# Nanobody mutations at the surface of the transferase Npt

The nanobody covers a mixed surface on Npt, a bacterial 4'-phosphopantetheinyl transferase. Helices supply a patch of aliphatic and aromatic side chains and several charged groups, while neighboring strands and loops add further acids, exposed backbone and a tryptophan.

Target sequence: MSPTAASNGGMASAPEESTSGPSGNSALARALAALLPSGAVVVSATEDVAGALRPGEGDSLARAVPSRVAEFTTGRSCAHHALELMGVPTATIGRGGRGEPLWPGGVVGSITHCEGLRAAAVARAGDVASLGIDAEPHLPLPEGVVDLTLTPPERRRLAELHRTVPDVAWGRVVFSLKEAVYKLWYPLRHEWLGFEEVDTVVNPDGTFAVALPRPLGVGDQRVMTVHGRWAVTGGFVLTAAALDCAKQPRL

Starting nanobody sequence: EVQLVESGGGVVQPGGSLRLSCAASGFTISDYDMYWYRQAAGIERELIASIYRTGKTNYVDSVKGRFTISRDNSENTMYLQMNSLRAEDTGLYYCASFDIDYDGTSTRYSLYWGQGTLVTVSS

A model of the two together, with the target as the first chain:
């Protein structure tokens, strides 16, 4: 390497450490981890990798186009790396009846991908009852999709947010957090949760709350509101929601 | 392959009624949220009625009480019953389907449109 020899003491002899492949130390992985309870492990990638799937993980890909194969493989690679960082032995992450990931015993997690980003978050089931993450490009929703995503009260609230904070794509933020909440919801309820069935409040401070149409059970507690966090960074909307485990039951 | 085909448009006098149909193929309509849009000349499409997979319906104020969205799952067809039609209801009517693809952990959405059926309300 000619730094400019000055351009880095690091020259060509050391391979450039890529932050594009699966990493728990990338800026995007740290940003997403900051939206989750402490103890959650996040791995992200900004480019697809030619990783190996575990036995059985590729069964759904037989007719998938190459781009779908690549994003699925990279998302699973992020998930396996996150499990490794958490100290969980290598295991196949199965697929449930709606395609949801089936985590190893004692683990909860969520996987997301969009153009330019794949990520996985995992946590111990003893600490977190369920979690969901989502990543989207920080762009307005396509014309017409806003009406499909938002209820009339939500649309009114977002219009006010847009007036006061116009540089956030608020429709995209709500779309993303509803996706994150669904990923948290489905492993606990095993049923559909429609965009119209929830009521969402999003705050400029990076928080949100979603009122549920039916409770989630966490230990003895019946949860009717899911709380989460959102951020815009690196050209992405990031959203996350988690349900902490209930306190030990009193006897 | 997903297809949506609208029919039932035509010319009707003010105060009249029409029933639009949206025949779906390539998917089961009860598994998806379904919508009616309309487009008057020189205006962008506007959502006017929704029927969600849960069975819940919504309408914009300008059609509430006059239009009824419904579906027949055995025929895989959505309907829009339009009563008390007005001149301002003239336009091209589209059905649409929107879904979130939960392919494993992937979040994708699909928005499908029909070709439209013309409704003309003229005296």
């Amino acid at each position: 390497m000619s730094p400019t020899a000055a351009s880095n003491g690091g020259m060509a002899s050391a391979p450039e450490e890529s932050t594009s492949g699966p990493s728990g130390n990338s800026a995007l992985a740290r940003a997403l981890a900051a939206l989750l309870p402490s103890g959650a492990v996040v791995v992200s990638a900004t480019e697809d990798v030619a990783g190996a799937l575990r036995p059985g993980e590729g069964d759904s890909l037989a007719r998938a186009v190459p781009s779908r194969v690549a994003e699925f493989t990279t998302g699973r690679s992020c998930a396996h790396h996150a499990l490794e960082l958490m100290g969980v032995p290598t295991a196949t992450i199965g697929r449930g009846g709606r395609g949801e990931p089936l985590w190893p015993g004692g683990v909860v997690g969520s996987i997301t991908h969009c153009e330019g980003l794949r990520a996985a978050a995992v946590a111990r089931a003893g600490d977190v009852a369920s979690l969901g993450i989502d990543a989207e490009p920080h762009l307005p929703l396509p014309e017409g999709v806003v009406d499909l995503t938002l209820t009339p009260p939500e649309r009114r609230r977002l219009a006010e947010l847009h007036r006061t904070v116009p540089d956030v794509a608020w429709g995209r933020v709500v779309f993303s957090l509803k996706e994150a909440v669904y990923k948290l919801w489905y492993p606990l309820r095993h049923e559909w949760l429609g965009f119209e069935e929830v009521d969402t409040v999003v705050n400029p401070d990076g928080t949100f709350a979603v009122a549920l149409p039916r409770p989630l059970g966490v230990g003895d507690q019946r949860v009717m509101t899911v709380h989460g966090r959102w951020a815009v960074t690196g050209g992405f909307v990031l959203t996350a929601a988690a349900l902490d485990c209930a306190k030990q039951p009193r006897l | 392959e997903v297809q949506l085909v609208e029919s039932g448009g035509g010319v009707v006098q003010p105060g009249g009624s029409l029933r639009l149909s949206c025949a779906a193929s390539g998917f089961t309509i009860s598994d998806y949220d379904m919508y009616w849009y309309r487009q008057a000349a020189g205006i962008e499409r506007e959502l006017i009625a929704s029927i969600y997979r849960t069975g819940k319906t919504n309408y914009v104020d300008s059609v509430k009480g006059r239009f009824t969205i419904s579906r027949d799952n055995s025929e895989n067809t959505m309907y829009l019953q339009m009563n008390s039609l007005r001149a301002e209801d003239t336009g091209l009517y589209y059905c649409a389907s929107f879904d979130i693809d939960y392919d494993g952990t992937s979040t994708r959405y699909s928005l499908y449109w029909g070709q439209g059926t013309l409704v003309t309300v003229s005296s």

Numbering runs sequentially along each chain, without an antibody numbering scheme. All structures and binding outcomes here are computed predictions, with no measurements behind them.

At the start, the binder's third complementarity-determining region (CDR3) makes most of the contacts. Its Phe98 rests on target Val145, Leu148 and Phe195, its Tyr102 hydrogen-bonds to target Glu179, and its Asp103 and Arg108 form salt bridges with target Arg68 and Glu71, respectively. CDR2 meets target Trp192 and Glu196, while CDR1 and the framework reach the target stretch from Gly144 to Leu148. This sequence is the first working design, meaning the best so far, on which each variant is built.

## 1. Thr105→Ser, Thr107→Ser and Leu111→Met

When these three CDR3 mutations are applied, predicted binding strengthens. Ser107 stays against target Glu179, as the threonine does, and adds hydrogen bonds to target Asp134 and Glu136. Without a methyl group, its hydroxyl may orient more freely among these acids. Met111 settles onto target Leu148, which the leucine only grazes.

Ser105, however, gives up packing against target Pro101 and Ile111 and a backbone hydrogen bond to target Lys183. The net gain belongs to the set, and all three mutations enter the working design.

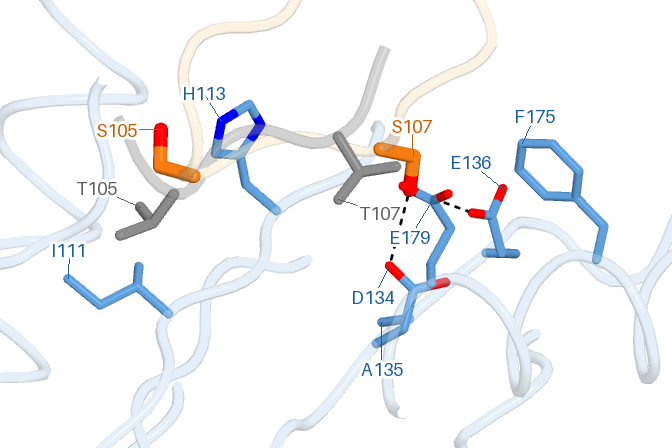
Thr105→Ser and Thr107→Ser, with old side chains in gray, new ones in orange, and target residues including Ile111, Asp134, Glu136 and Glu179 in blue. In every panel, a dashed line is a polar contact in that particular model; the text follows the consensus of the predictions, so the two can differ.

## 2. Asp33→Glu, Ser107→Thr and Arg108→Thr

Following these mutations, the modelled complex shows greatly impaired binding, and the binder shifts position. In the working design, binder Arg108 forms a salt bridge with target Glu179 and lies against target Tyr182, Trp192 and Phe195. The short, neutral Thr108 makes no lasting contact.

Thr107 also loses the serine's hydrogen bonds, while Glu33 in CDR1 still holds a negative charge near target Glu196. Removing the arginine is a plausible major cost, though its share cannot be separated. None of these mutations is kept.

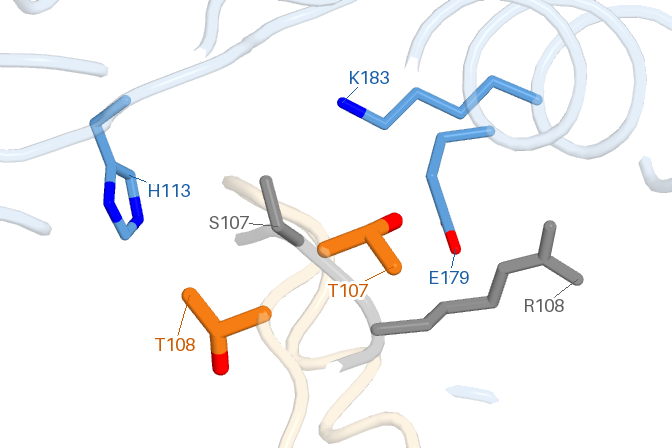
Arg108→Thr and Ser107→Thr near target His113, Glu179 and Lys183, with the old binder laid onto the new pose.

## 3. Asp33→Phe, Tyr52→Lys and Ser105→His

Against the working design, this combination is predicted to make a far poorer binder. The variant has no reliable placement on the target, so its contacts cannot be read.

Before the change, binder Asp33 and Tyr52 both sit by target Glu196, and binder Ser105 skims target residues including Gly99, Ile111 and His113. A histidine might crowd that space, or the tyrosine's packing might be missed. The working design stands.

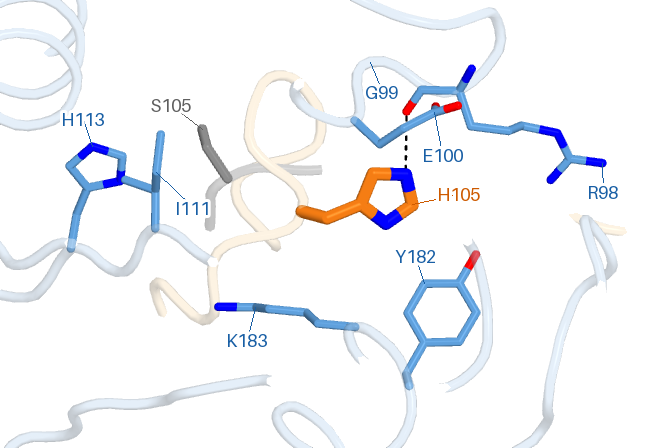
Ser105→His beside target Gly99, Ile111, His113 and Lys183.

## 4. Asp99→Gln

Taken on its own, Asp99→Gln in CDR3 appears to favor binding in the model. The aspartate touches target Trp192, whereas the glutamine has no consistent partner on the target.

The gains occur nearby: binder Ile100 meets target Phe195, binder Ser105 meets target Ile111, and binder Ser107 hydrogen-bonds to target Glu179. Removing a negative charge near an acidic surface may help the loop seat itself. Gln99 is carried forward.

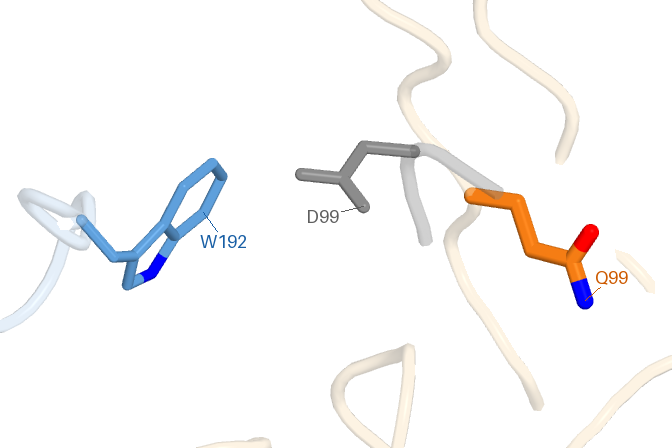
Asp99→Gln beside target Trp192.

## 5. Tyr52→Val

When Tyr52→Val is introduced in CDR2, binding is expected to weaken sharply. The tyrosine lies against target Glu196, and the valine loses that contact. A short, branched side chain probably cannot span the gap that the ring fills. Tyr52 stays.

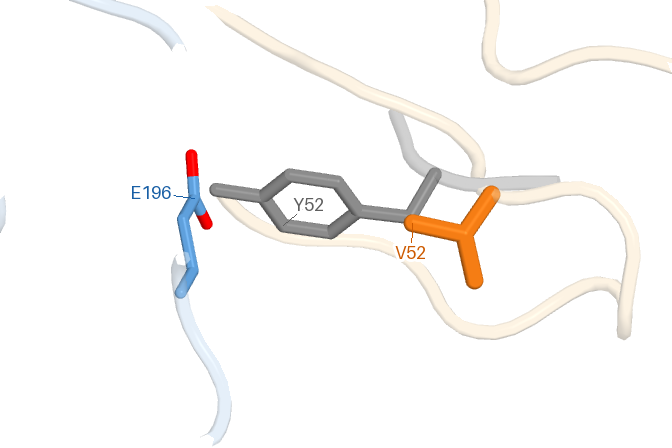
Tyr52→Val beside target Glu196.

## 6. Gly104→Pro

Following Gly104→Pro in CDR3, computed binding is severely impaired, and no dependable bound arrangement emerges. Binder Gly104 makes a backbone-to-backbone hydrogen bond with target Gly99. Proline lacks an amide hydrogen and excludes many of the backbone angles open to glycine, either of which could disrupt this pairing. The glycine is retained.

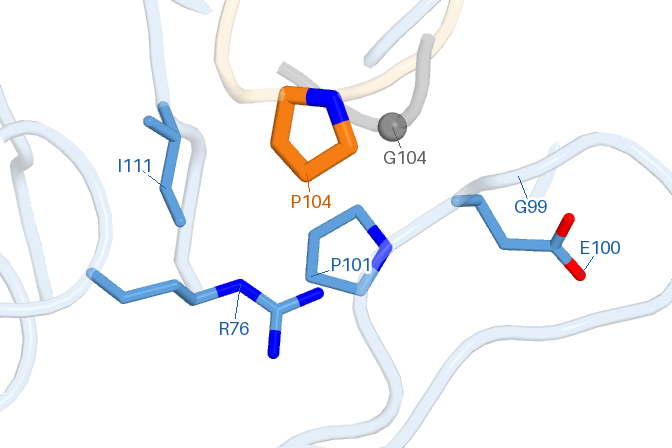
Gly104→Pro near target Arg76, Gly99, Glu100 and Pro101.

## 7. Tyr52→Leu, Tyr102→Phe and Asp103→Trp

Compared with the working design, these mutations are predicted to leave a poorer binder. Leu52 still reaches target Glu196, and Phe102 adds target Glu179 and Trp192 to the tyrosine's contact with target Tyr182. Trp103 loses the aspartate's salt bridge to target Arg68 and backbone hydrogen bond to target Arg95. It spreads instead over target Arg98 through Pro101, Tyr182, Lys183 and Tyr186.

The binder shifts, and its framework residues Tyr37 and Leu47 let go of target Gly144 and Asp147. The added packing apparently fails to repay these losses, and the variant is set aside.

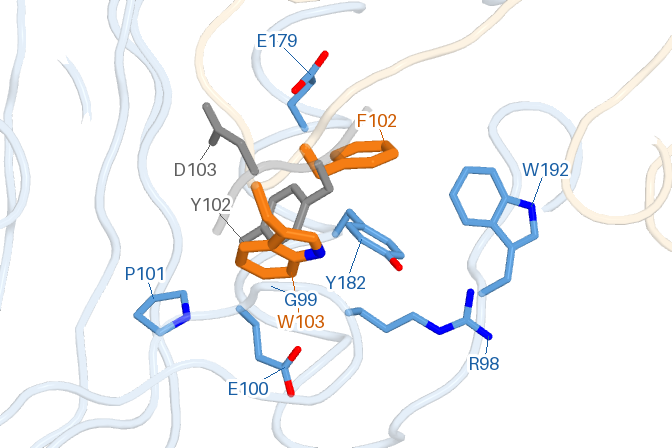
Asp103→Trp and Tyr102→Phe with target Arg98 through Pro101, Glu179, Tyr182 and Trp192.

## 8. Tyr109→Glu

By itself, Tyr109→Glu in CDR3 appears to strongly disfavor binding in the prediction. The tyrosine lies against target Pro142 and Phe175 and hydrogen-bonds to target Arg172, while the variant cannot be placed with confidence. Glutamate could in principle pair with that arginine, but it removes the ring and probably brings negative charge close to target Glu136. Tyr109 remains.

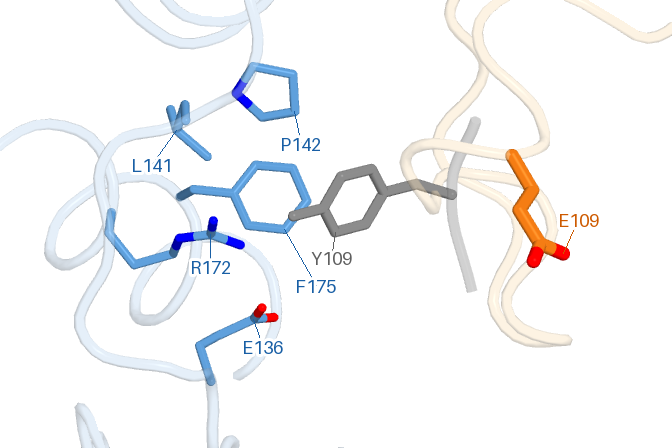
Tyr109→Glu near target Glu136, Pro142, Arg172 and Phe175, with the variant laid onto the earlier design's pose.

## 9. Met111→Leu

When Met111→Leu restores the starting residue, predicted binding weakens. Both side chains touch target Gly144 and Leu148, so their direct contacts do not explain the difference.

Elsewhere, binder Tyr37 loses packing against target Gly144, binder Phe98 trades target Phe175 for Thr149, and binder Tyr109 gains target Val145. The flexible, unbranched methionine may let its neighbors fit better. This reversal isolates one mutation from variant 1 and supports Met111, which stays.

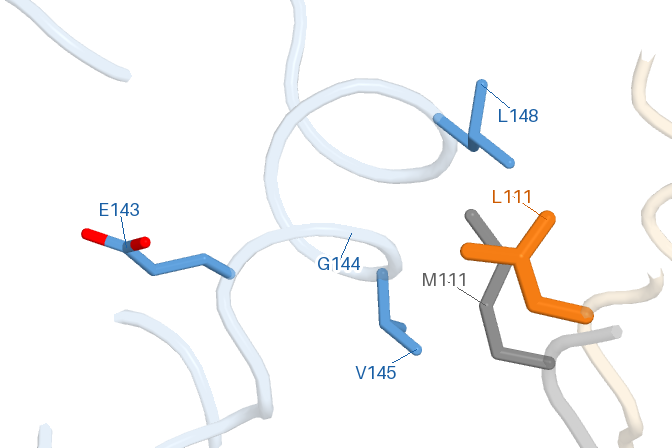
Met111→Leu beside target Gly144, Val145 and Leu148.

## 10. Asn58→Val, Ser107→Thr and Met111→Leu

Following these mutations, the modelled complex shows much weaker binding. Binder position 58, in CDR2, has no stable target contact with either side chain. Thr107 still touches target Glu179 but loses the serine's hydrogen bond to it, and Leu111 keeps the methionine's partners.

The drop exceeds that for Met111→Leu alone, suggesting a further cost from the other mutations. The lost hydrogen bond is the visible candidate, although an indirect effect of Val58 remains possible. The working design is unchanged.

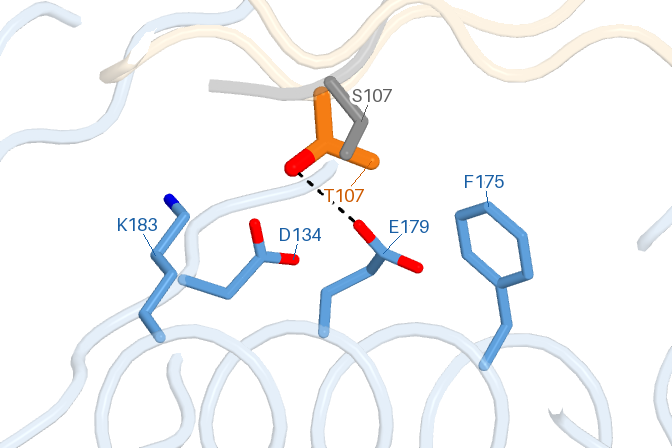
Ser107→Thr among target Asp134, Phe175, Glu179 and Lys183.

## 11. Ser106→Gly

Against the working design, Ser106→Gly in CDR3 is predicted to yield a better binder. The serine rests on target His113, whereas the glycine only brushes it and target Ile111, Thr112 and Lys183.

Binder Ser105 moves its packing from target Ile111 to Phe72, and binder Arg108 gains contact with target Arg68. Glycine's small size and backbone freedom may allow this rearrangement. Gly106 joins the working design.

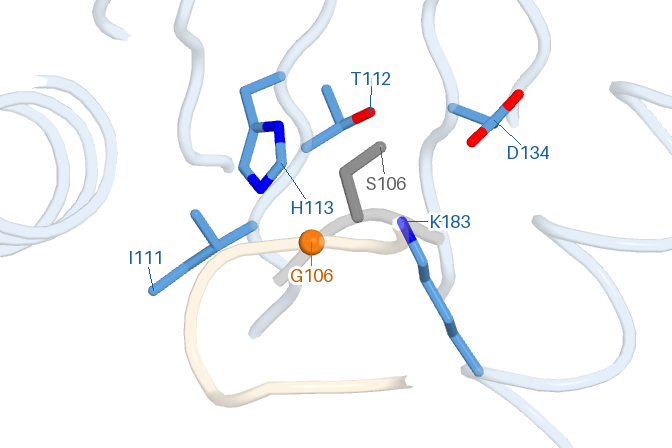
Ser106→Gly near target Ile111, Thr112, His113 and Lys183.

## 12. Gly106→His

Taken alone, Gly106→His appears to carry a large cost in predicted binding. Where the glycine makes only glancing contact, the histidine hydrogen-bonds to target Glu179 and presses against it and target Lys183. Binder Ser105 also gains a hydrogen bond to target His113.

However, binder Ile100 and Tyr102 both lose their contacts with target Glu179, including the tyrosine's hydrogen bond. The histidine seems to displace more useful partners of that acid. Gly106 is kept.

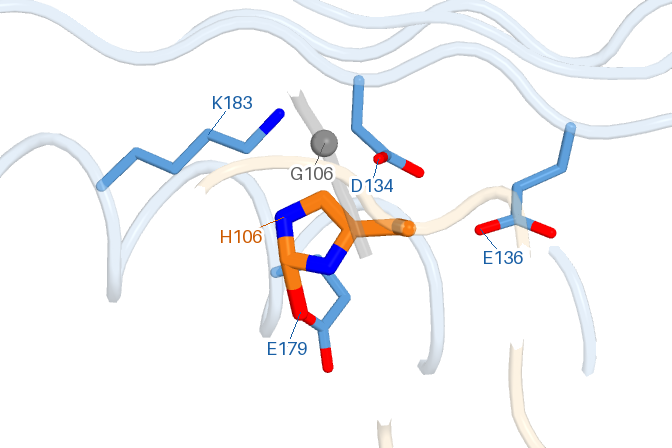
Gly106→His near target Asp134, Glu136, Glu179 and Lys183, with the old binder laid onto the new pose.

## 13. Arg53→Leu, Asp103→Gly and Met111→Arg

When these mutations are combined, binding is expected to weaken greatly, and the model finds no trustworthy pose. Three contacts are at stake: binder Arg53 against target Trp192, the salt bridge from binder Asp103 to target Arg68, and binder Met111 on target Gly144, Val145 and Leu148. A charged arginine probably suits that last, nonpolar patch poorly, but any of the mutations could contribute. None is adopted.

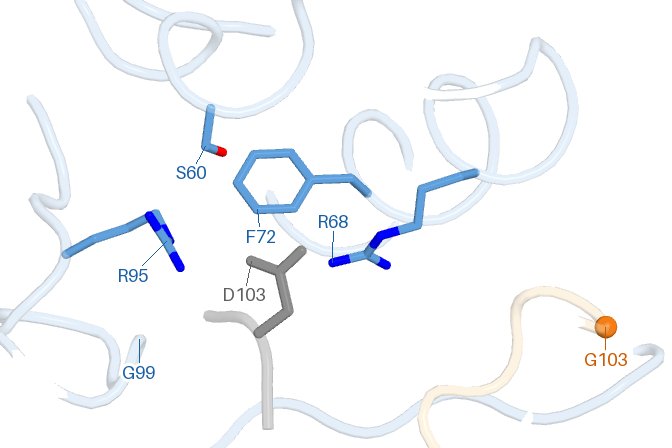
Asp103→Gly near target Arg68, Phe72 and Arg95, with the variant laid onto the earlier design's pose.

## 14. Tyr109→Lys

Following Tyr109→Lys, the computed complex shows heavily impaired binding. In the working design, the tyrosine hydrogen-bonds to target Glu136 and Arg172 and lies against target Phe175. The lysine keeps the Phe175 contact, forms salt bridges with target Asp134 and Glu136, and hydrogen-bonds to the target backbone at His113 and Ala135.

Yet the binder shifts. Its Ile100 leaves target Glu179 and Phe195 for Arg98, and its framework Arg45 loses a salt bridge to target Glu143. Since both charges fare badly at position 109, the ring and hydroxyl probably matter more than charge pairing. Tyr109 stays.

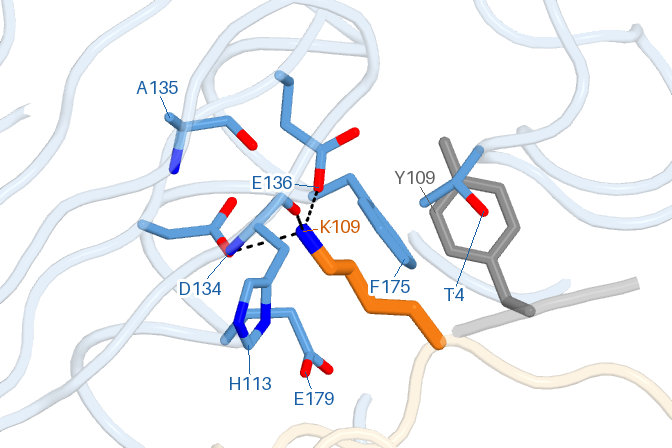
Tyr109→Lys among target His113, Asp134, Ala135, Glu136 and Phe175.

## The final design and what the target favors

Variant 11 is the best overall and is predicted to bind far better than the start. It carries Asp99→Gln, Thr105→Ser, Ser106→Gly, Thr107→Ser and Leu111→Met, all in CDR3.

Final nanobody sequence: EVQLVESGGGVVQPGGSLRLSCAASGFTISDYDMYWYRQAAGIERELIASIYRTGKTNYVDSVKGRFTISRDNSENTMYLQMNSLRAEDTGLYYCASFQIDYDGSGSRYSMYWGQGTLVTVSS

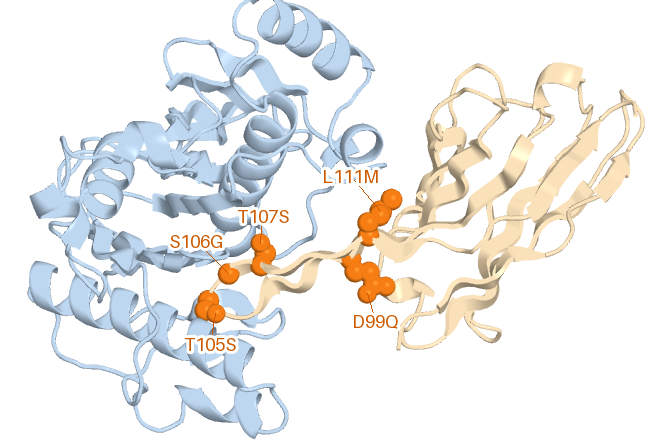
The whole final complex, with the target in pale blue, the binder in pale orange, and side chains that differ from the start as orange spheres.

The predictions favor nonpolar cover for target Val145, Leu148, Phe175 and Phe195, supplied by binder Tyr35, Phe98, Ile100 and Met111, with methionine preferred over leucine. Around the target's acids they favor neutral hydroxyl-bearing side chains: binder Tyr102 and Ser107 at target Glu179, binder Tyr109 between target Glu136 and Arg172, and binder Tyr52 reaching target Glu196. The best model also retains salt bridges from binder Asp103, Arg108 and Arg45 to target Arg68, Glu71 and Glu143, respectively, though none is tested alone.

Within CDR3, the predictions prefer glutamine over aspartate at 99 and small residues from 104 to 107, especially glycine at 104 and 106. They disfavor proline at 104, histidine at 106, valine at 52, either charge at 109 and, less certainly, threonine at 107 or 108. They also argue against new local contacts that come at the expense of established ones in the rest of the loop or the framework.